# Shaping a nanobody against a DUF2325 domain protein

The target is a DUF2325 domain-containing protein from Fusobacteriaceae, possibly a single domain of it, and the binder is a nanobody. Every structure and outcome here is a computer prediction, and nothing has been measured in an assay.

Target sequence: MIAIIGGIKGIEREYKNLMDEYNLRCRIYNKTCPSFQKKIKNCEACILFTNTVSHKLSLSCTKICKKNNIKLIRVHSSSLNKLKESLCEICKGCS

Starting nanobody: EVQLVESGGGVVQPGGSLRLSCVASRITGRIFALAWYRQTPGNQRDWLATIISGIGTNYADSVKGRFTVSRDNAKNTVYLQMNSLRPEDTALYYCRDTLNGYWGQGTLVTVSS

In silico complex, binder last:
Amino acid sequence: MIAIIGGIKGIEREYKNLMDEYNLRCRIYNKTCPSFQKKIKNCEACILFTNTVSHKLSLSCTKICKKNNIKLIRVHSSSLNKLKESLCEICKGCS
Amino acid sequence: EVQLVESGGGVVQPGGSLRLSCVASRITGRIFALAWYRQTPGNQRDWLATIISGIGTNYADSVKGRFTVSRDNAKNTVYLQMNSLRPEDTALYYCRDTLNGYWGQGTLVTVSS
């Protein structure tokens, strides 16, 4: 399970479909919630979309990942094309 | 920061099998994504397979169905099981931490009758 933090509203299905192409299950978080820390602790990694995430959510995610040794991947654009580029580089050895 | 060491290479007959190992050391956490590449003299390194946190795997078309990547988190080790080996699989095999860009030193596989 990979947590996706932030992103463009209304394209959550498209994010999930793209992650499925790389055999990754994901859950998308647009705001903090009462059990956010517990949910993030169980993730393999977090993808943080730095351009569309609130300062509060970004700080919360960063603290949780640091405390629990969860890999935090920062992506500066929330576009599907940028996510695809990042996944290709990580998952399929693209340059 | 991370040190990757491949092992398990050797000489095998066509149709045979080998299992390569990649041991990660000097890490401050788990490696998120680890990939296998191979290289023949004078050529670029070719991507073969990637394993992501033990929940996802991706394969190049040239090795699908013959190669399997797996992980033992307790040993910080990733494996490449190579079956139905062909002479064209003869190469130097590398593992790589694809997020951080670190490479291992490589292990030689020779498929020859």

Residues are numbered sequentially along each chain, not by an antibody scheme. Swaps are always in the binder, and each candidate is compared with its parent, the best design so far.

The starting nanobody rests on a hydrophobic patch made of target strand residues I2, A45 and I73 and helix residue I90. F32 in CDR1 covers this patch, while L99 in CDR3 meets target K71, I73 and I90. Binder T50 and T98 hydrogen-bond to the backbone of target C91 and I90, respectively. CDR2 lies along the target's loops at N23, L24 and E44, and framework W47 leans on target K92 and G93.

## The loops around the hydrophobic patch

Problem: Binder R30 forms a salt bridge with target E44, and binder I52 packs against target L24 and C91. What do R30G and I52V do together?

Solution: The pair is predicted to be neutral, so the parent stays. V52 keeps the same partners, G30 only grazes target K71, and binder I55 leaves target I2. The salt bridge seems dispensable, though a new backbone hydrogen bond from binder T28 to target K71 may compensate.

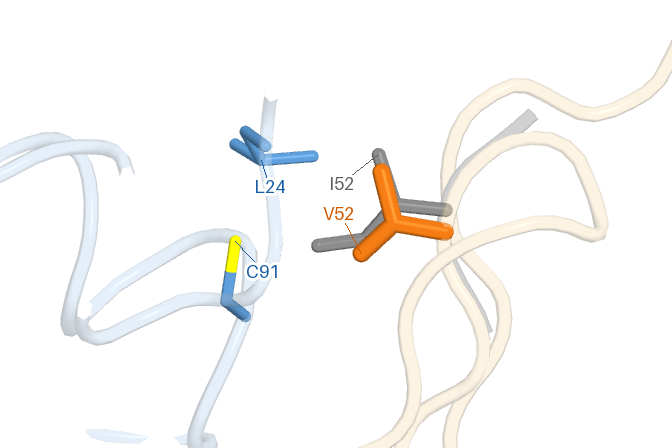
I52V beside target L24 and C91, with the old side chain gray, the new one orange and target residues blue. Throughout, dashed lines are the polar contacts of just the one model drawn; only those that persist from model to model count as bonds in the text.

Problem: Binder F32 and L99 both sit on the hydrophobic patch. How do F32S and L99N fare?

Solution: The candidate scores far below the parent and has no reliable pose. Small polar side chains probably leave the patch poorly covered, though the two effects cannot be separated.

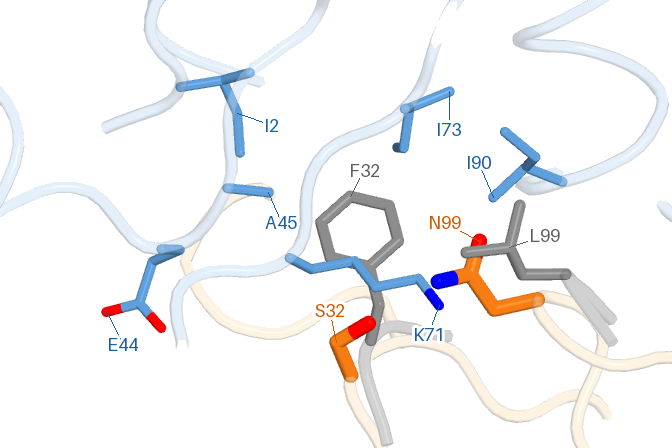
F32S and L99N laid onto the parent's pose, with target I2, A45, I73 and I90.

Problem: N100 in CDR3 only brushes target K71. What does N100Y do?

Solution: It ranks far worse, and the nanobody's placement becomes uncertain. So light a contact does not explain this; the ring may crowd the loop.

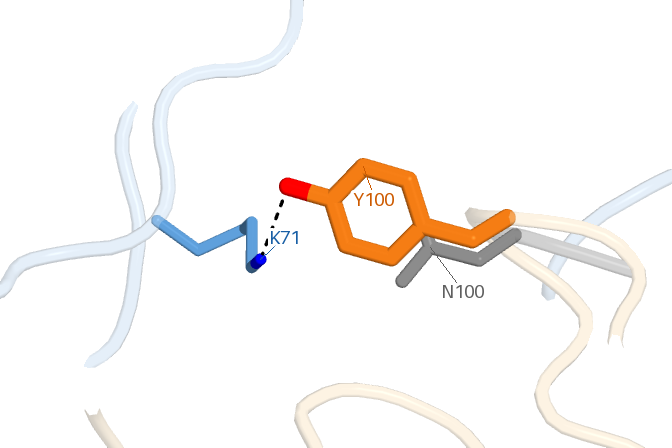
N100Y beside target K71.

Problem: In CDR2, I52 rests on target L24 and C91, and S53 grazes target E44. What follows from I52P with S53N?

Solution: The pair is predicted to be strongly deleterious, leaving no trustworthy pose. Proline restricts the backbone and could distort CDR2, but N53 may share the blame.

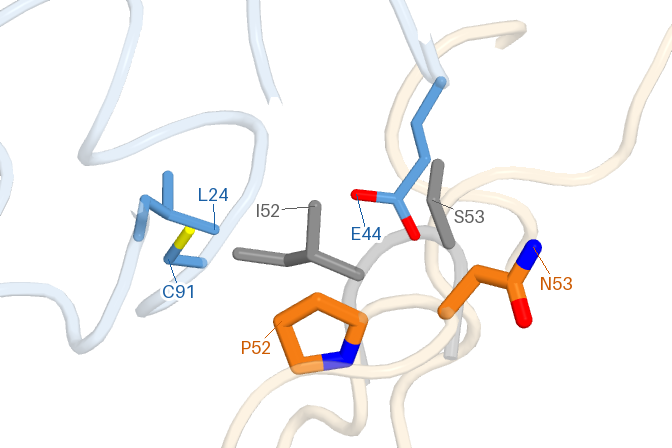
I52P and S53N with target L24, E44 and C91.

Problem: G56 in CDR2 has no consistent contact with the target. What happens with G56R?

Solution: The candidate falls far below the parent, with no settled pose. Contacts offer no explanation, but glycine may allow a turn that other residues strain.

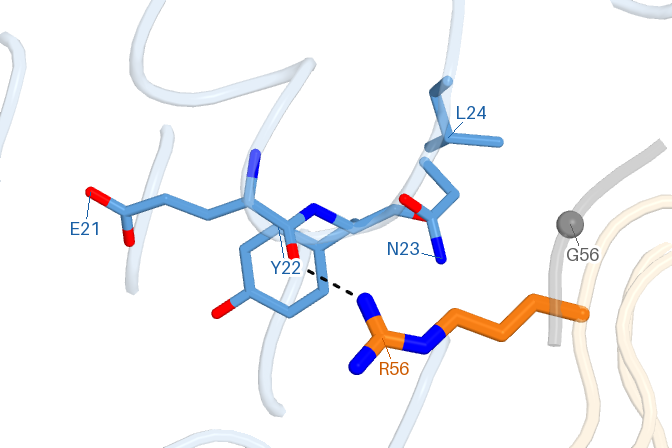
G56R near target E21, Y22, N23 and L24.

Problem: Back at binder N100, on the fringe of target K71, how does N100R compare with the parent?

Solution: It ranks far worse and cannot be placed reliably. Repulsion from the lysine is possible, but uncharged tyrosine fares badly too, so bulk or a lost role in shaping the loop fits better.

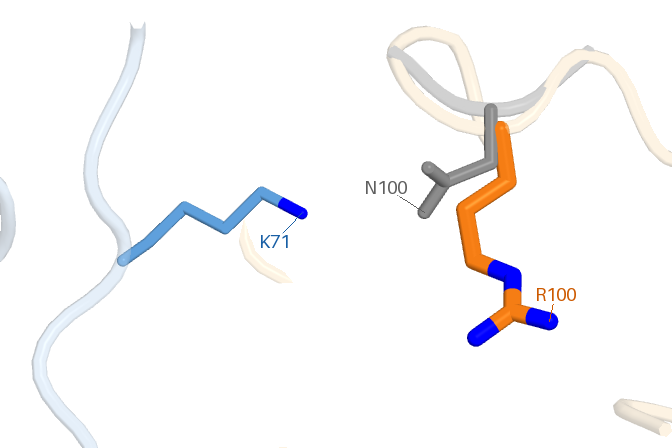
N100R laid onto the parent's pose beside target K71.

Problem: N58 in CDR2 lies against target K92. What is the effect of N58D?

Solution: The swap is predicted to be strongly deleterious, and the pose is left in doubt. An acid beside a lysine looks attractive, but the cost of shedding water from the charge may outweigh any pairing.

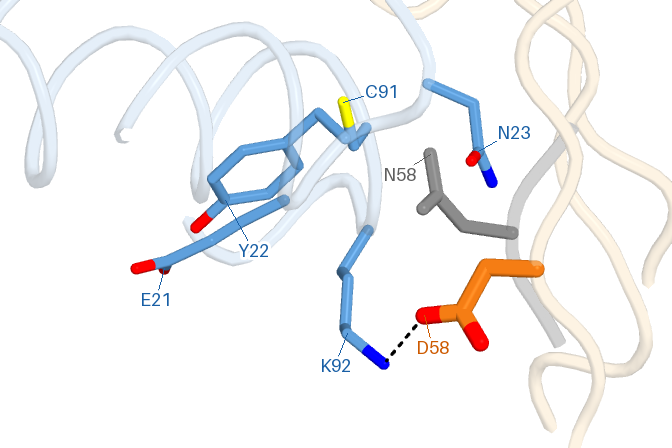
N58D among target E21, Y22, N23, C91 and K92.

Problem: Binder L99 packs against target K71, I73 and I90. How does L99Q fare by itself?

Solution: It scores far below the parent, without a dependable pose. This swap isolates position 99 and suggests that a polar amide cannot replace leucine against the target's isoleucines.

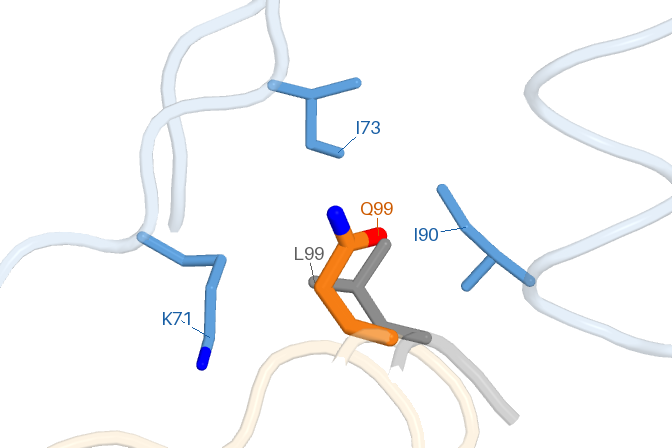
L99Q with target K71, I73 and I90.

## The backbone-facing residues of CDR2 and CDR3

Problem: Binder G56 has no steady partner, though its neighbor T57 makes a backbone hydrogen bond to target N23. What does G56N do?

Solution: This candidate ranks far worse, with no clear placement. Asparagine often substitutes for glycine in turns, so the loop may have no room for a side chain here.

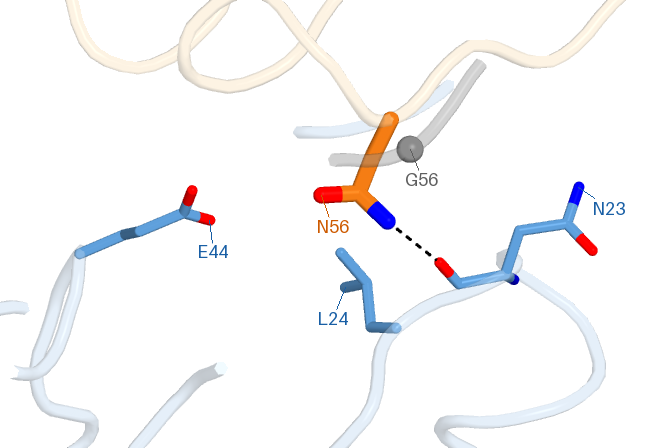
G56N near target N23, L24 and E44.

Problem: Binder T98 packs on target I90 and hydrogen-bonds to its backbone. What if T98I is combined with G56T, at the glycine without steady contacts?

Solution: The result is far below the parent, and no pose is convincing. Isoleucine lacks threonine's hydroxyl, but the earlier glycine swaps suggest that G56T alone could account for the drop.

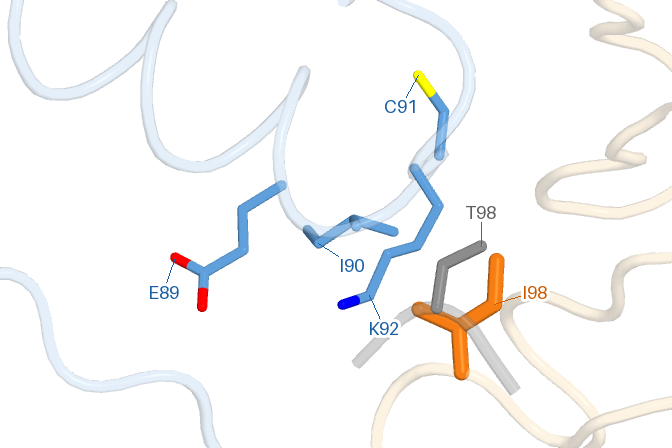
T98I with target E89, I90, C91 and K92.

Problem: Binder T98 and L99 both meet target I90, and L99 also reaches target K71 and I73. How do T98L and L99I fare?

Solution: Together they are predicted to be strongly deleterious, giving no reliable complex. Hydrophobicity alone seems insufficient: the lost hydroxyl, the different branching at 99, or both may spoil the fit.

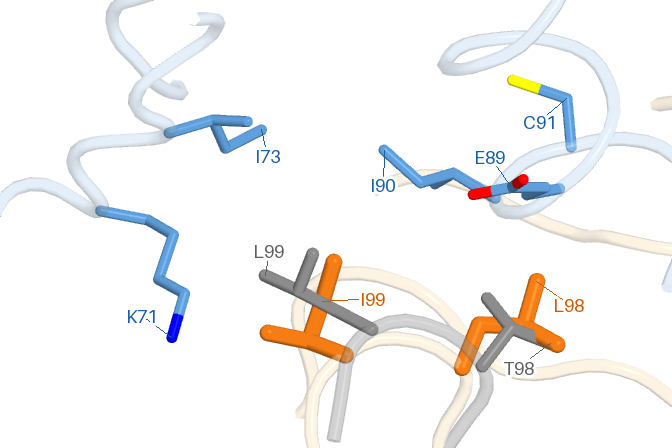
T98L and L99I laid onto the parent's pose, with target K71, I73, E89, I90 and C91.

## CDR2 and the neighboring face

Problem: Binder S53 grazes target E44, while binder I55 packs against target I2, L24 and E44. What do S53G and I55D do?

Solution: The candidate ranks worse, and its pose is uncertain. Aspartate may be repelled by target E44, or the added glycine may loosen the loop.

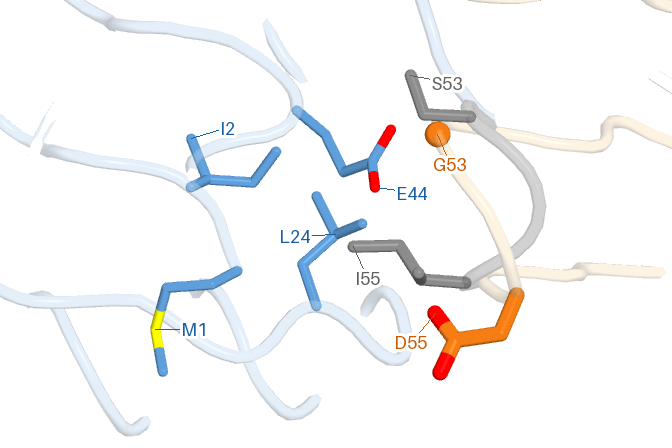
S53G and I55D laid onto the parent's pose, with target M1, I2, L24 and E44.

Problem: Binder S53 makes only that light contact with target E44. What about S53L alone?

Solution: It scores below the parent, with no dependable placement. Serine may suit this polar edge or support the turn, though its contacts do not settle which.

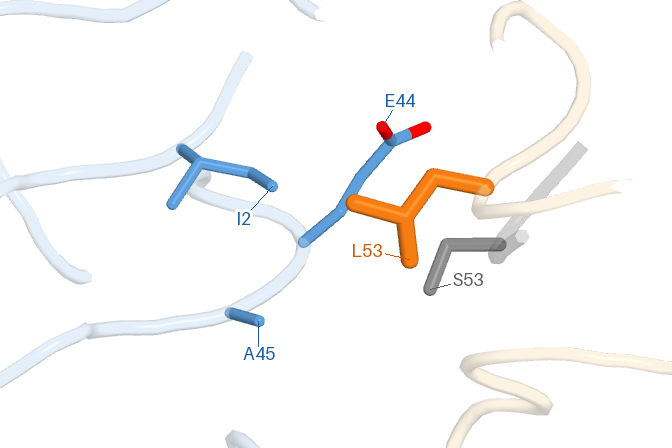
S53L beside target I2, E44 and A45.

Problem: Binder F32 covers target I2, A45, I73 and I90, and binder I52 meets target L24 and C91. How do F32Y and I52M fare?

Solution: They rank far worse, yielding no trustworthy pose. Tyrosine may push a hydroxyl into the nonpolar patch, but flexible methionine could also contribute.

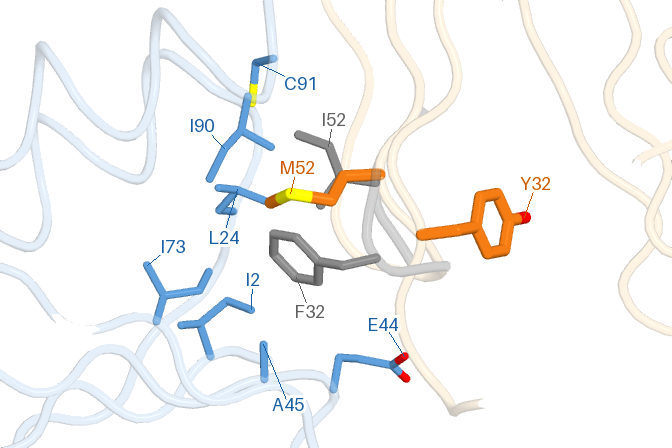
F32Y and I52M with target I2, L24, A45, I73, I90 and C91.

Problem: Binder N58 still rests against target K92. What does N58V do?

Solution: The candidate scores above the parent and takes its place. V58 packs against target Y22, suggesting that a small nonpolar group suits this spot better than an amide or acid.

The wider interface shifts too. Binder Y37 and R96 gain hydrogen bonds to the backbone of target K92, and binder A33 meets target I90. Binder F32 loses target I2 and I73, and binder W47 loses target G93.

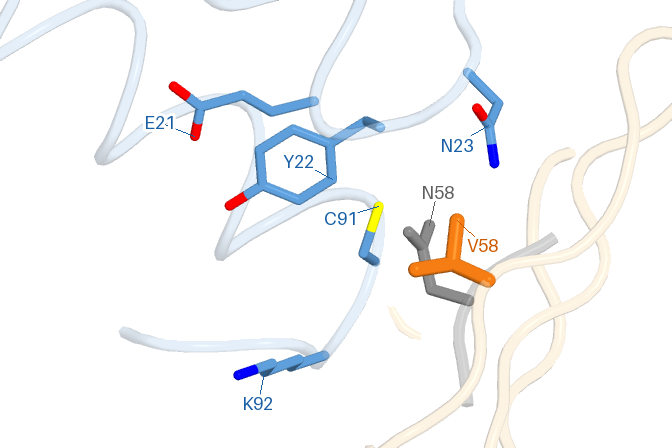
N58V among target E21, Y22, N23, C91 and K92.

Problem: In the parent carrying V58, binder I52 touches target L24, and binder I55 touches target I2, L24 and E44. What follows from I52Y with I55H?

Solution: The pair ranks far better and is carried forward. Y52 keeps target L24 and hydrogen-bonds to the backbone of target Y22, while H55 has no steady contact. Binder F32 picks up target I2 and E44, and binder W47 reaches target C91. Binder A33 and L99 lose target I90 and E89, respectively.

Tyrosine can both pack and hydrogen-bond, which is a plausible reason, but neither swap is tested alone.

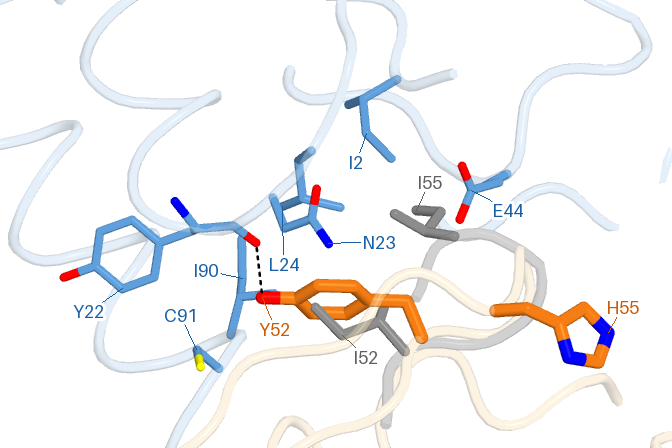
I52Y and I55H with target I2, Y22, N23, L24 and E44.

Problem: Binder Y52 now engages target Y22 and L24, and binder L99 rests on target K71, I73 and I90. What do Y52S and L99F do?

Solution: The candidate scores far below its parent and lacks a reliable pose. Serine probably cannot span tyrosine's reach, and phenylalanine may overfill leucine's place; either could be responsible.

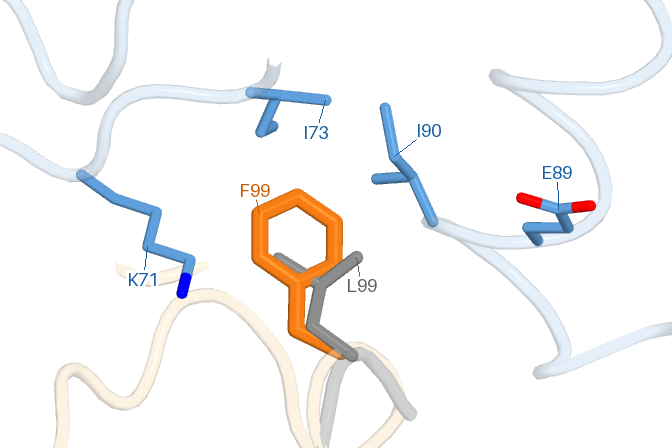
L99F laid onto the parent's pose, with target K71, I73, E89 and I90.

## CDR1

Problem: Binder A33 only just reaches target I90. How does A33V fare?

Solution: It is predicted to be beneficial and joins the parent. V33 packs against target I90, probably filling a gap beside the patch. The gain comes even though binder W47 loses target C91 and binder R96 loses its contacts with target K92 and G93.

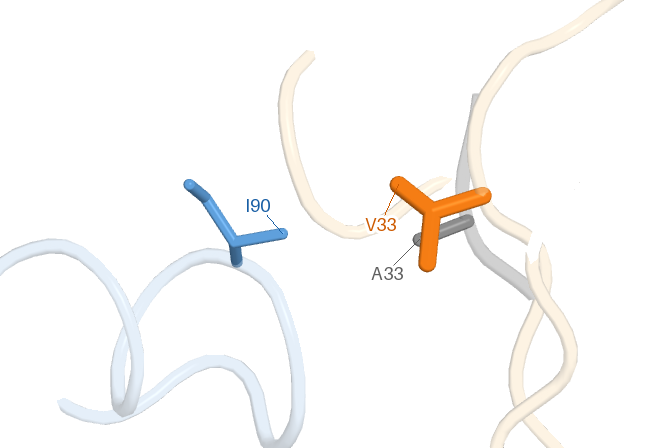
A33V beside target I90.

Problem: Binder G29 has no consistent target partner. What does G29Y do?

Solution: It ranks about the same, so the parent stays. Y29 merely brushes target N69, and probably lies too far out to add useful packing.

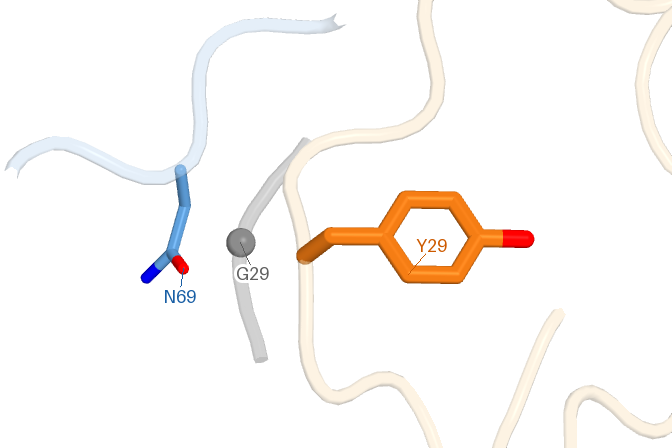
G29Y near target N69.

## The whole interface

The best design carries A33V, I52Y, I55H and N58V. It ranks far better than the start, and its interface is predicted with confidence.

Final nanobody: EVQLVESGGGVVQPGGSLRLSCVASRITGRIFVLAWYRQTPGNQRDWLATIYSGHGTVYADSVKGRFTVSRDNAKNTVYLQMNSLRPEDTALYYCRDTLNGYWGQGTLVTVSS

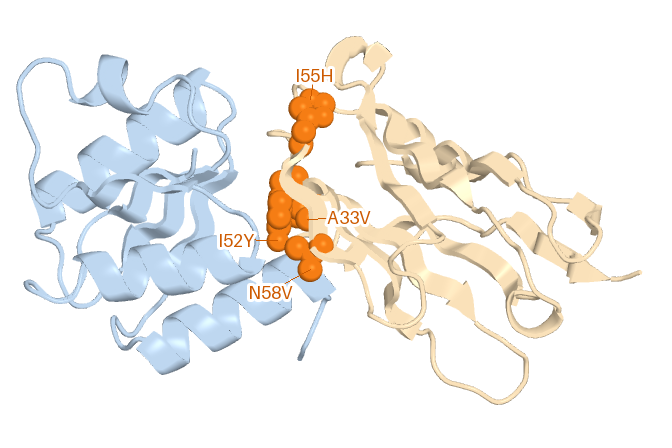
The final complex, with the target pale blue, the binder pale orange and side chains that differ from the start as orange spheres.

The predictions favor closely fitted nonpolar cover over target I2, A45, I73 and I90. That means phenylalanine at binder position 32, valine at 33, and leucine at 99 against target K71 and I73. Valine at 58 suits target Y22 and C91. Tyrosine at 52, introduced together with H55, packs on target L24 and hydrogen-bonds to the backbone of target Y22.

The modelled interface also uses the target's exposed backbone. Binder T98, T50 and Y37 hydrogen-bond to it at I90, C91 and K92, respectively, so these hydroxyl-bearing residues look worth keeping. Binder G54 and T57 add backbone hydrogen bonds with target E44 and N23, and binder W47 packs on target K92.

The predictions disfavor glutamine at binder position 99, aspartate at 58, leucine at 53, large side chains at 100, and every tested replacement of G56. Changes at 32 and 98 also fare poorly, though only in pairs. Binder positions 29 and 30 appear more forgiving, but G56 and N100 show that a residue with little target contact can still matter to the predicted binding.